Fitting a nanobody to a phage tail assembly protein

A surface that mixes oily side chains with acidic ones sets a binder an awkward task: it must cover the hydrophobic parts without stripping water from charges it cannot satisfy. The largely helical site on this target, a phage tail assembly protein from Mycobacteroides chelonae, posed that problem. The binder was a nanobody of 112 residues.

Target sequence: MSNVFTLDSYREEVEREFAPFKLQITEDVTLTLRNLIRIPETKRKKAFSLIEELQDVKASDSRDISDNGDSLDLAAAIGLQLIPLVADNETVANQLVEAIRDDVPLIMKVLEGWMEATQVGEATSSEG

Starting nanobody: EVQLVESGGGLVQAGGSLRLSCVASGITFAFSKRAWYRQPPGNERDWVATISITGTKYADSVKGRFTVSRDNAKNTLYLQMNSLEPEDTATYYCWDAWYNIWGQGTLVTVSS

The two are predicted to dock like this:
């Protein structure tokens, strides 16, 4: 009746609010990519830097029609670095990377899924 | 399909303030890089401010006067403009990096 809260109920709330992206690679194997907020501190700076670079490269994609899609290839390469970095199981993540590394559209589809499934329950916009 | 719609422009006296809004519809990535640009009459489009996962950045001409922010729950990007000057007169555009899309713009006129 007092202000006692359970750690498990807080854990469940956090898991719902910052849910991971899950990708079934095979019938028995599922890769989990962490929500941006749940990326471990030791990996956070690198992950955020790669996400920033990915968006910049993607945004410049259509600058030159004669560029032969090299910007998309670069975006895919950045994405292949991100996947094991944000995954909760690096071994499974590396397995996916090796399976798709030559399939740029598929790489981009995975990245899009992860990026678009990432949701935040509470906006904490930065102020300059 | 993702769309950006700016609002909040208008006529204001020098020294005044305005807050611009950019509402995104169909948006799915809350931390996408977004920016404000402006196009003064008869000139090219200039970068104003950016908000991204790593923070905010400002053009030198607006530092200390403008503040960019976002409300992810409303999928809205804001630009608070203070101490407005006649050279701030422009059409202001919202941009999203992930989808590489622009809004149609909102006109700000600062009279001296």
């Amino acid at each position: 009746m007092s202000n006692v809260f359970t750690l498990d109920s807080y854990r469940e709330e956090v898991e719902r609010e910052f849910a991971p992206f899950k990708l079934q690679i095979t019938e028995d194997v599922t890769l989990t990519l962490r929500n941006l907020i749940r990326i471990p501190e030791t990996k956070r700076k690198k992950a955020f830097s790669l996400i920033e670079e990915l968006q910049d490269v993607k945004a410049s994609d259509s600058r030159d029609i004669s560029d032969n899609g090299d910007s998309l290839d670069l975006a895919a390469a950045i994405g292949l670095q991100l996947i094991p970095l944000v995954a909760d199981n690096e071994t499974v993540a590396n397995q996916l990377v090796e399976a798709i590394r030559d399939d740029v559209p598929l790489i981009m589809k995975v990245l899009e899924g992860w990026m678009e499934a990432t949701q935040v329950g509470e906006a904490t916009s930065s102020e300059g | 399909e993702v769309q950006l719609v700016e609002s909040g422009g208008g006529l204001v006296q020098a020294g005044g303030s305005l807050r611009l809004s950019c509402v995104a519809s169909g948006i799915t990535f809350a931390f996408s890089k977004r920016a404000w640009y402006r196009q003064p009459p008869g000139n090219e489009r200039d970068w104003v401010a950016t908000i991204s996962i790593t923070g905010t950045k400002y053009a030198d001409s607006v530092k200390g006067r403008f503040t960019v922010s976002r409300d992810n729950a409303k999928n809205t990007l804001y630009l608070q403009m203070n101490s407005l000057e006649p050279e701030d007169t422009a059409t202001y555009y919202c941009w999203d990096a992930w989808y590489n899309i622009w809004g149609q713009g909102t006109l700000v006129t600062v009279s001296s």

Every structure and outcome here was computed by a predictive model, and none was measured. Numbering runs sequentially along each chain and follows no antibody scheme. A script made each change to the best nanobody so far, called the reference.

At the start, all three binding loops reached the target. CDR1 brought F29, F31 and K33, CDR2 brought S52, I53 and T54, and CDR3 brought the aromatic residues W95, W98 and Y99.

1. The first design combined F29Q and S52Y. F29 had rested against target L36 and M115, while S52 had hydrogen bonded to target E52. The predicted verdict was strongly destabilizing for binding. The nanobody could no longer be placed reliably, so there were no new contacts to interpret. Losing a hydrophobic ring or crowding the serine's position could each have been responsible.

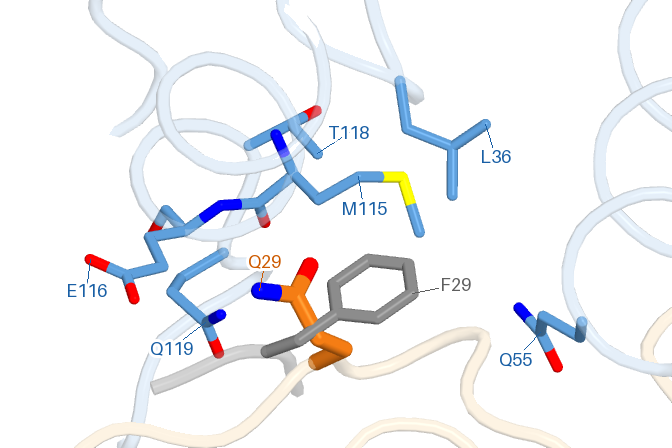
F29Q near target L36 and M115, with the old side chain in gray, the new one in orange and target residues in blue. In every panel, a dashed line is a polar contact in that particular model; only those that persist from model to model count as bonds in the text.

2. I51Q changed a residue with no steady target contact, and S52R replaced the serine bonded to target E52. On this target, the pair was a probable large impairment. The pose shifted, with R52 lying against E52 and forming a salt bridge to target D56. Binder I53 gained a backbone hydrogen bond to E52 but left target L36, and binder K33 lost its bridge to E52. The arginine may have disrupted more than it added, though I51Q could also have contributed.

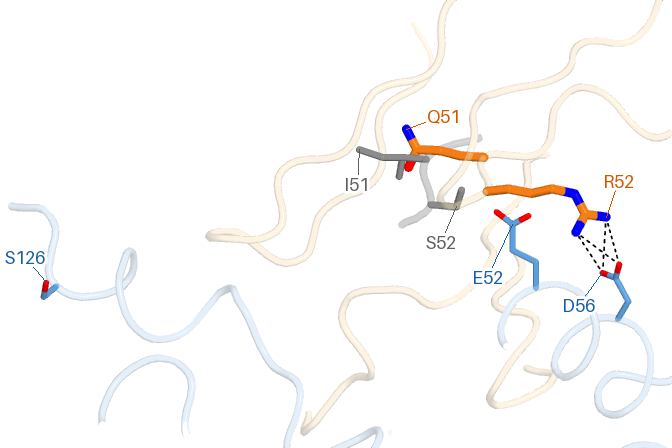
S52R and I51Q, with target E52, D56 and S126.

3. K33T replaced a lysine that formed salt bridges with target E52 and D56 and a backbone hydrogen bond to target Q55. Predicted binding under this change was severely impaired. No dependable pose emerged. Threonine is short and uncharged, so the likely cause was the loss of a positive charge able to reach those acids.

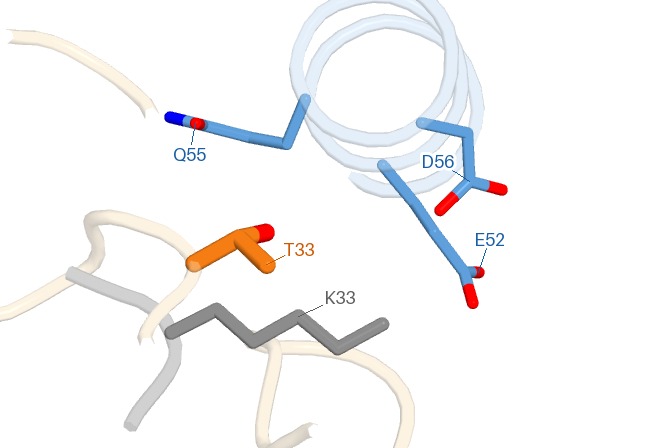
K33T beside target E52, Q55 and D56.

4. F31I put a branched aliphatic side chain where a ring had touched target L36 and V120. With the binder carrying it, affinity was expected to rise, and this design became the reference. In a shifted pose, I31 met target M115 and T118 and made a backbone hydrogen bond to Q55. Binder F29, K33 and W98 gained contacts with target E116, Q55 and M108, respectively. The smaller hydrophobe probably let the loops settle more snugly against the helices.

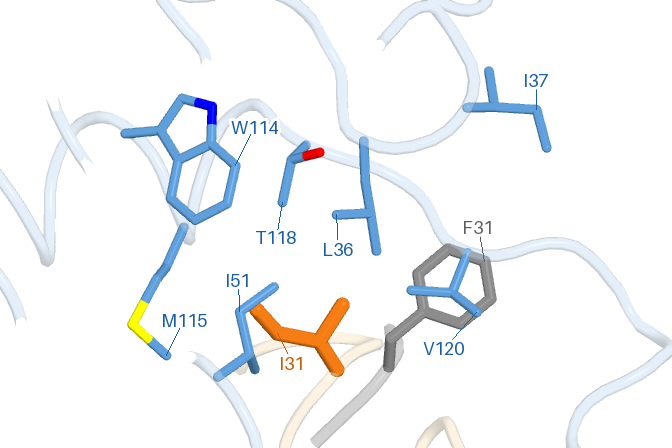
F31I among target L36, M115, T118 and V120.

5. A97D added a charge in CDR3, where alanine had only grazed target Q55, K58 and A59. It likely disfavored complex formation by a wide margin. The model found no convincing arrangement for the pair. Aspartate may have been too large for the space, or been repelled by nearby target D56.

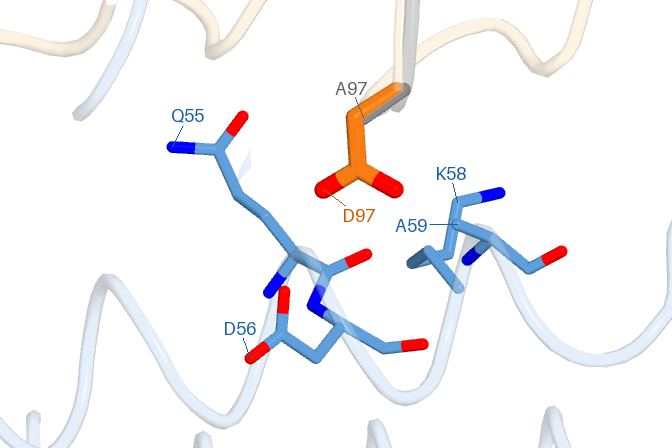
A97D laid onto the earlier design's pose, near target Q55, D56, K58 and A59.

6. F29L trimmed the ring that now lay against target E112, M115 and E116. The computed verdict was roughly neutral for binding, and the reference stayed. Leucine kept the M115 and E116 contacts as the pose moved, while binder W98 lost a hydrogen bond to E112. Position 29 apparently did not need to be aromatic.

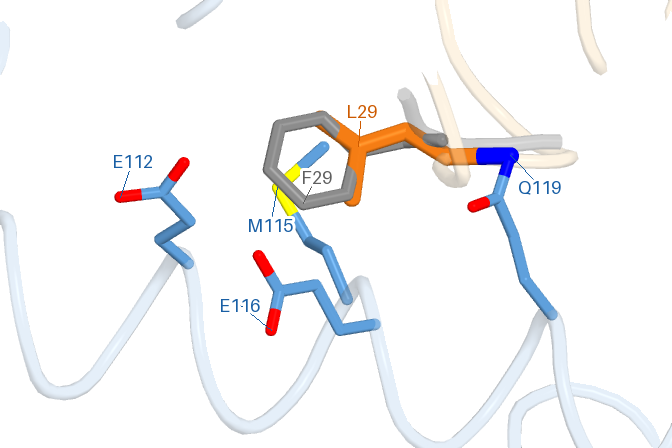
F29L with target E112, M115, E116 and Q119.

7. S52L removed the hydroxyl bonded to target E52, and A97D again replaced the alanine skimming target Q55, K58 and A59. Together they were a probable major impairment. No trustworthy pose was found. Since A97D had done similar damage alone, this design revealed little about leucine at position 52.

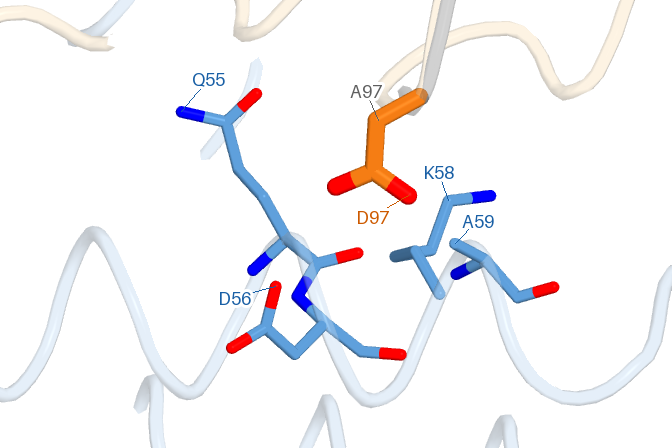
A97D superimposed on the earlier design's pose, with target Q55, D56, K58 and A59.

8. T54N changed a threonine that touched and hydrogen bonded to target E52, while A97Q lengthened the alanine near target Q55, K58 and A59. Modelled binding under these changes was greatly impaired, and the nanobody's placement became uncertain. Glutamine is neutral, so crowding at position 97 would fit both this result and the aspartate ones, but T54N was not tested separately.

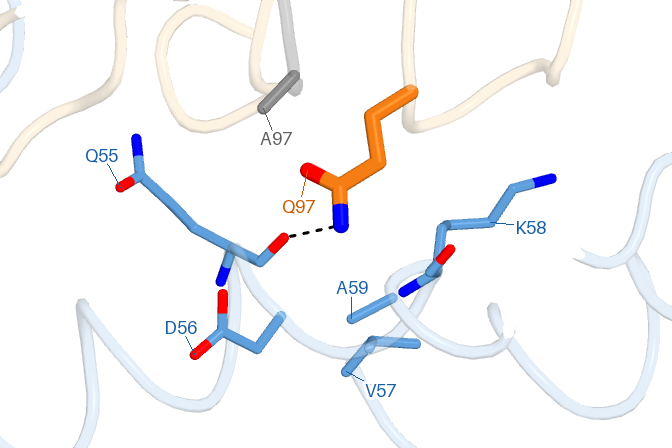
A97Q beside target Q55, D56, K58 and A59.

9. N100A shortened a CDR3 residue that leaned on target S62. With alanine there, affinity was expected to hold about steady, and the change was not kept. A100 only brushed target A59 and S62, which suggested that the asparagine's contact had contributed little.

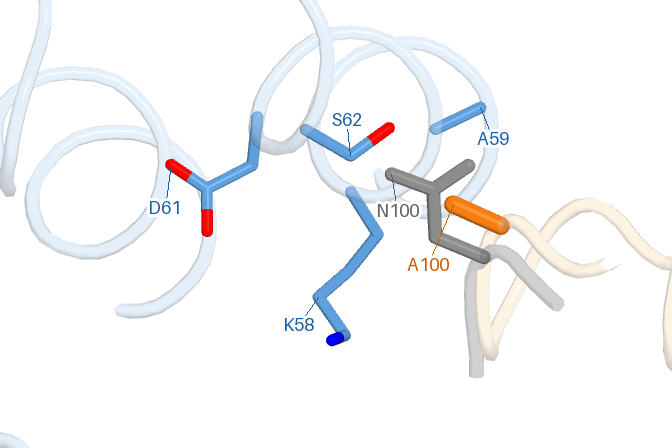
N100A near target A59, D61 and S62.

10. F29S removed the ring against target E112, M115 and E116, and A30Q extended an alanine just within reach of target Q119 and V120. The pair likely favored complex formation, and both changes entered the reference. The pose adjusted so that S29 hydrogen bonded to the backbone of M115, while Q30 lay along Q119 and bonded to the backbone of V120. Binder Y99 gained a bond to target E116, binder W98 traded target M108 for L111, and binder T54 lost its bond to target E52. Pairing with exposed target backbone plausibly helped, though neither change could be credited alone.

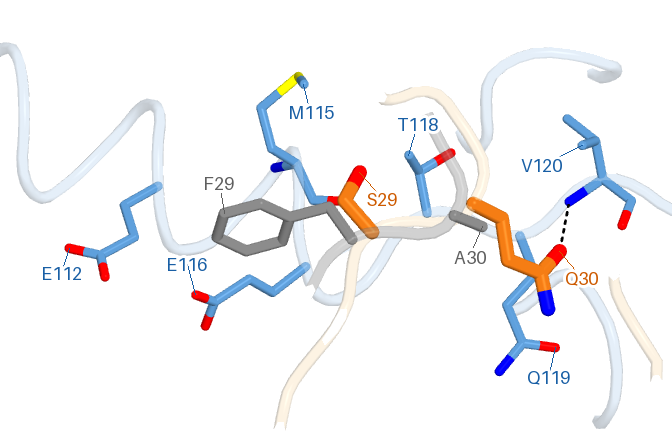
A30Q and F29S with target M115, E116, Q119 and V120.

11. I31T and I53L changed neighboring hydrophobic contacts. I31 had nestled among target L36, I51, W114, M115 and T118, and I53 against target L36, F48, I51 and E52. The predicted verdict was destabilizing for binding. T31 retained only the backbone hydrogen bond to target Q55, while L53 touched target F48, I51 and V120. Lost packing at position 31 seemed the likeliest cause, although the leucine's different shape may also have mattered.

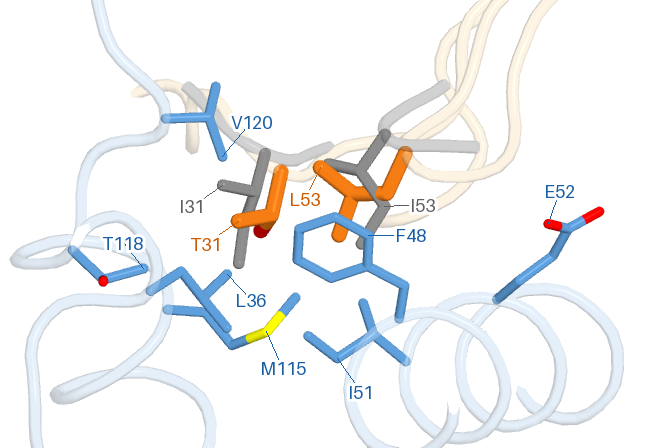
I31T and I53L among target L36, F48, I51 and M115.

12. A97G removed the methyl group lightly touching target Q55 and A59, and Y99W replaced a tyrosine hydrogen bonded to target E116. On this target, they were a probable large impairment. G97 stayed in faint contact with the same residues, while W99 rested on target E112 without the E116 bond. The missing hydroxyl, a more flexible loop, or both could explain the drop.

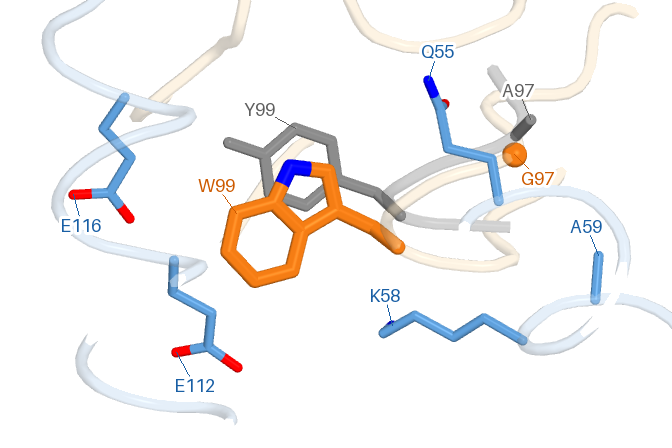
Y99W and A97G with target Q55, A59, E112 and E116.

13. S29W replaced the serine bonded to the backbone of target M115. Computed binding under this change was sharply impaired. Tryptophan spread across target Q55, M115 and Q119, but the pose moved, the serine's bond vanished, and binder Q30 lost its bond to target V120. Binder I31 also parted from target W114. The bulky ring probably displaced CDR1 from its hydrogen-bonded arrangement.

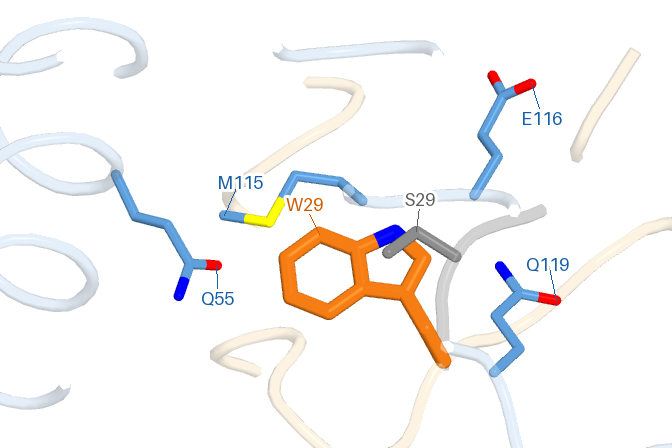
S29W near target Q55, M115, E116 and Q119.

14. Q30F replaced the glutamine engaging target Q119 and V120, and I31Y replaced the isoleucine seated among target L36, I51, W114, M115 and T118. With both in the binder, affinity was expected to fall steeply. In a shifted pose, F30 touched V120 and made a backbone hydrogen bond to Q119, while Y31 reached only L36. Tyrosine may have been too large for the isoleucine's niche, and losing the glutamine's bond to V120 may have added to the cost.

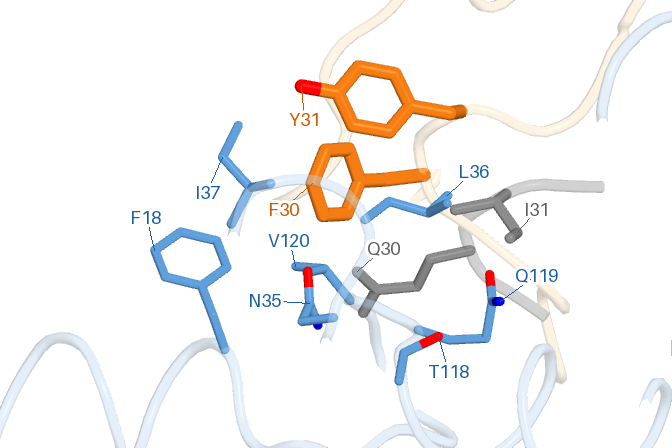
I31Y and Q30F with target L36, T118, Q119 and V120.

15. S29T added a methyl group to the serine bonded to the backbone of target M115, and T54I changed a threonine resting on target E52. These changes likely favored complex formation, and the design became the reference. T29 kept the hydrogen bond while also packing against target M115 and E116. I54 stayed on E52, and the binder's framework residue N72 gained a backbone hydrogen bond to target E122. Extra packing with the hydroxyl preserved was a plausible explanation, but the changes were not separated.

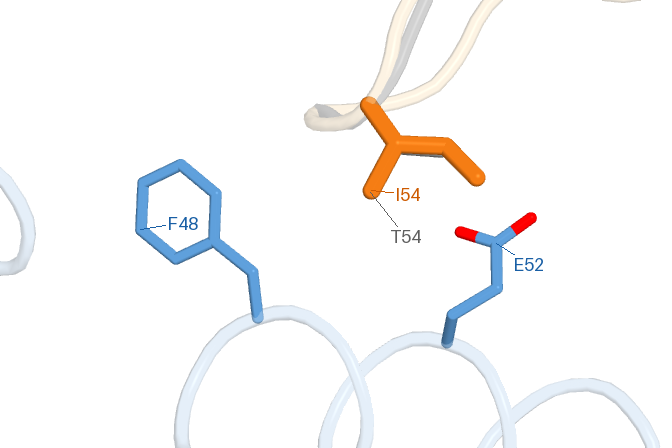
T54I beside target F48 and E52.

16. Q30F, this time alone, replaced a glutamine that hydrogen bonded to target Q119 and the backbone of target V120. The modelled verdict was strongly destabilizing for binding. F30 settled on target L36 as the pose shifted. Binder I54 gained contact with target F48, but binder T29 lost its bond to target M115 and binder I31 left V120. The amide had probably held the loop in register, which a phenyl ring could not do.

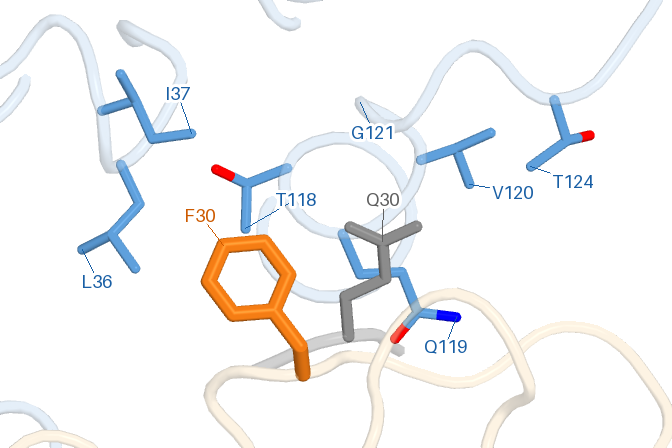
Q30F among target L36, Q119 and V120.

17. S32E changed a serine in slight contact with target Q55. Alongside it, W98M replaced a tryptophan that covered target L54, K58, L111, E112 and M115 and made a backbone hydrogen bond to K58. The combination was a probable severe impairment, and it yielded no reliable pose. Methionine may have been unable to fill the ring's footprint, or the added acid may have suited this acidic site poorly.

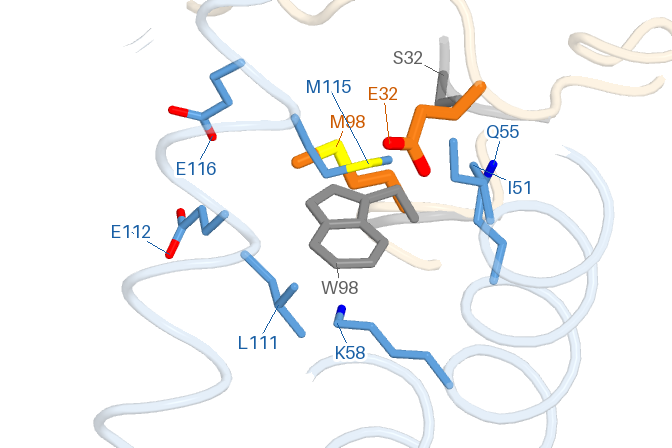
W98M and S32E laid onto the earlier design's pose, with target Q55, K58, L111, E112 and M115.

18. T29V exchanged the hydroxyl bonded to the backbone of target M115 for a methyl group, and N100H changed the asparagine against target A59. Predicted binding under these changes was impaired. V29 still touched target M115 and E116 but lacked the hydrogen bond, while H100 gained one to the backbone of A59. Because valine closely matches threonine in shape, the lost hydroxyl was a reasonable suspect, though an effect of histidine could not be excluded.

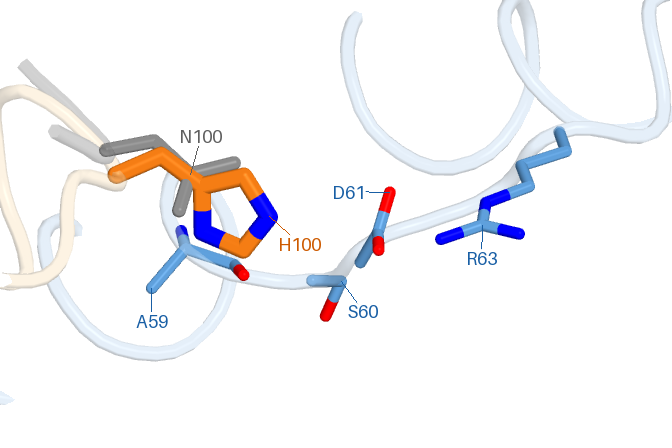
N100H near target A59, S60, D61 and R63.

The best design overall was design 15, which carried F29T, A30Q, F31I and T54I relative to the start. Its predicted binding was far better than the starting nanobody's, and its interface was modelled with confidence.

Final nanobody: EVQLVESGGGLVQAGGSLRLSCVASGITTQISKRAWYRQPPGNERDWVATISIIGTKYADSVKGRFTVSRDNAKNTLYLQMNSLEPEDTATYYCWDAWYNIWGQGTLVTVSS

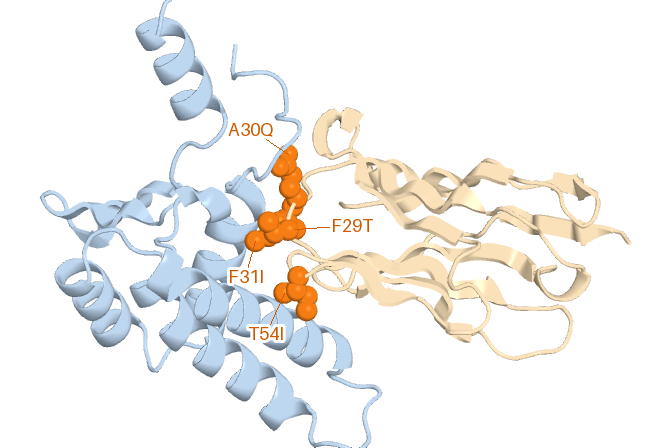
The final complex, with the target in pale blue, the binder in pale orange and side chains that differ from the start as orange spheres.

The predictions favored a binder that answered each part of this mixed surface with matching chemistry. At the acidic patch, that meant a long, positive side chain at binder position 33, bridging target E52 and D56. Binder S52 added a small hydrogen bond donor for E52. Every design with a larger residue there fared much worse, although each carried another change too.

For the hydrophobic surface, the predictions favored isoleucine at binder position 31, against target W114, M115, T118 and V120. It outperformed phenylalanine directly, and designs containing threonine or tyrosine there lost ground. The best design also kept binder I53 on target L36, F48 and I51, had I54 resting on target E52, and retained the broad ring of W98 across target L54, K58, L111 and M115. Support for those three came only from contacts and paired changes.

Along the target stretch from M115 to V120, the preference was for hydrogen bonding: a small hydroxyl-bearing residue at binder position 29, glutamine at 30 and, less certainly, tyrosine at 99. Position 100 tolerated alanine, while position 97 was best left as alanine despite its faint contacts. The predictions argued against removing the charge of binder K33, enlarging or charging A97, and placing bulky rings at positions 29 or 30, where new packing came at the expense of hydrogen bonds to the target's backbone.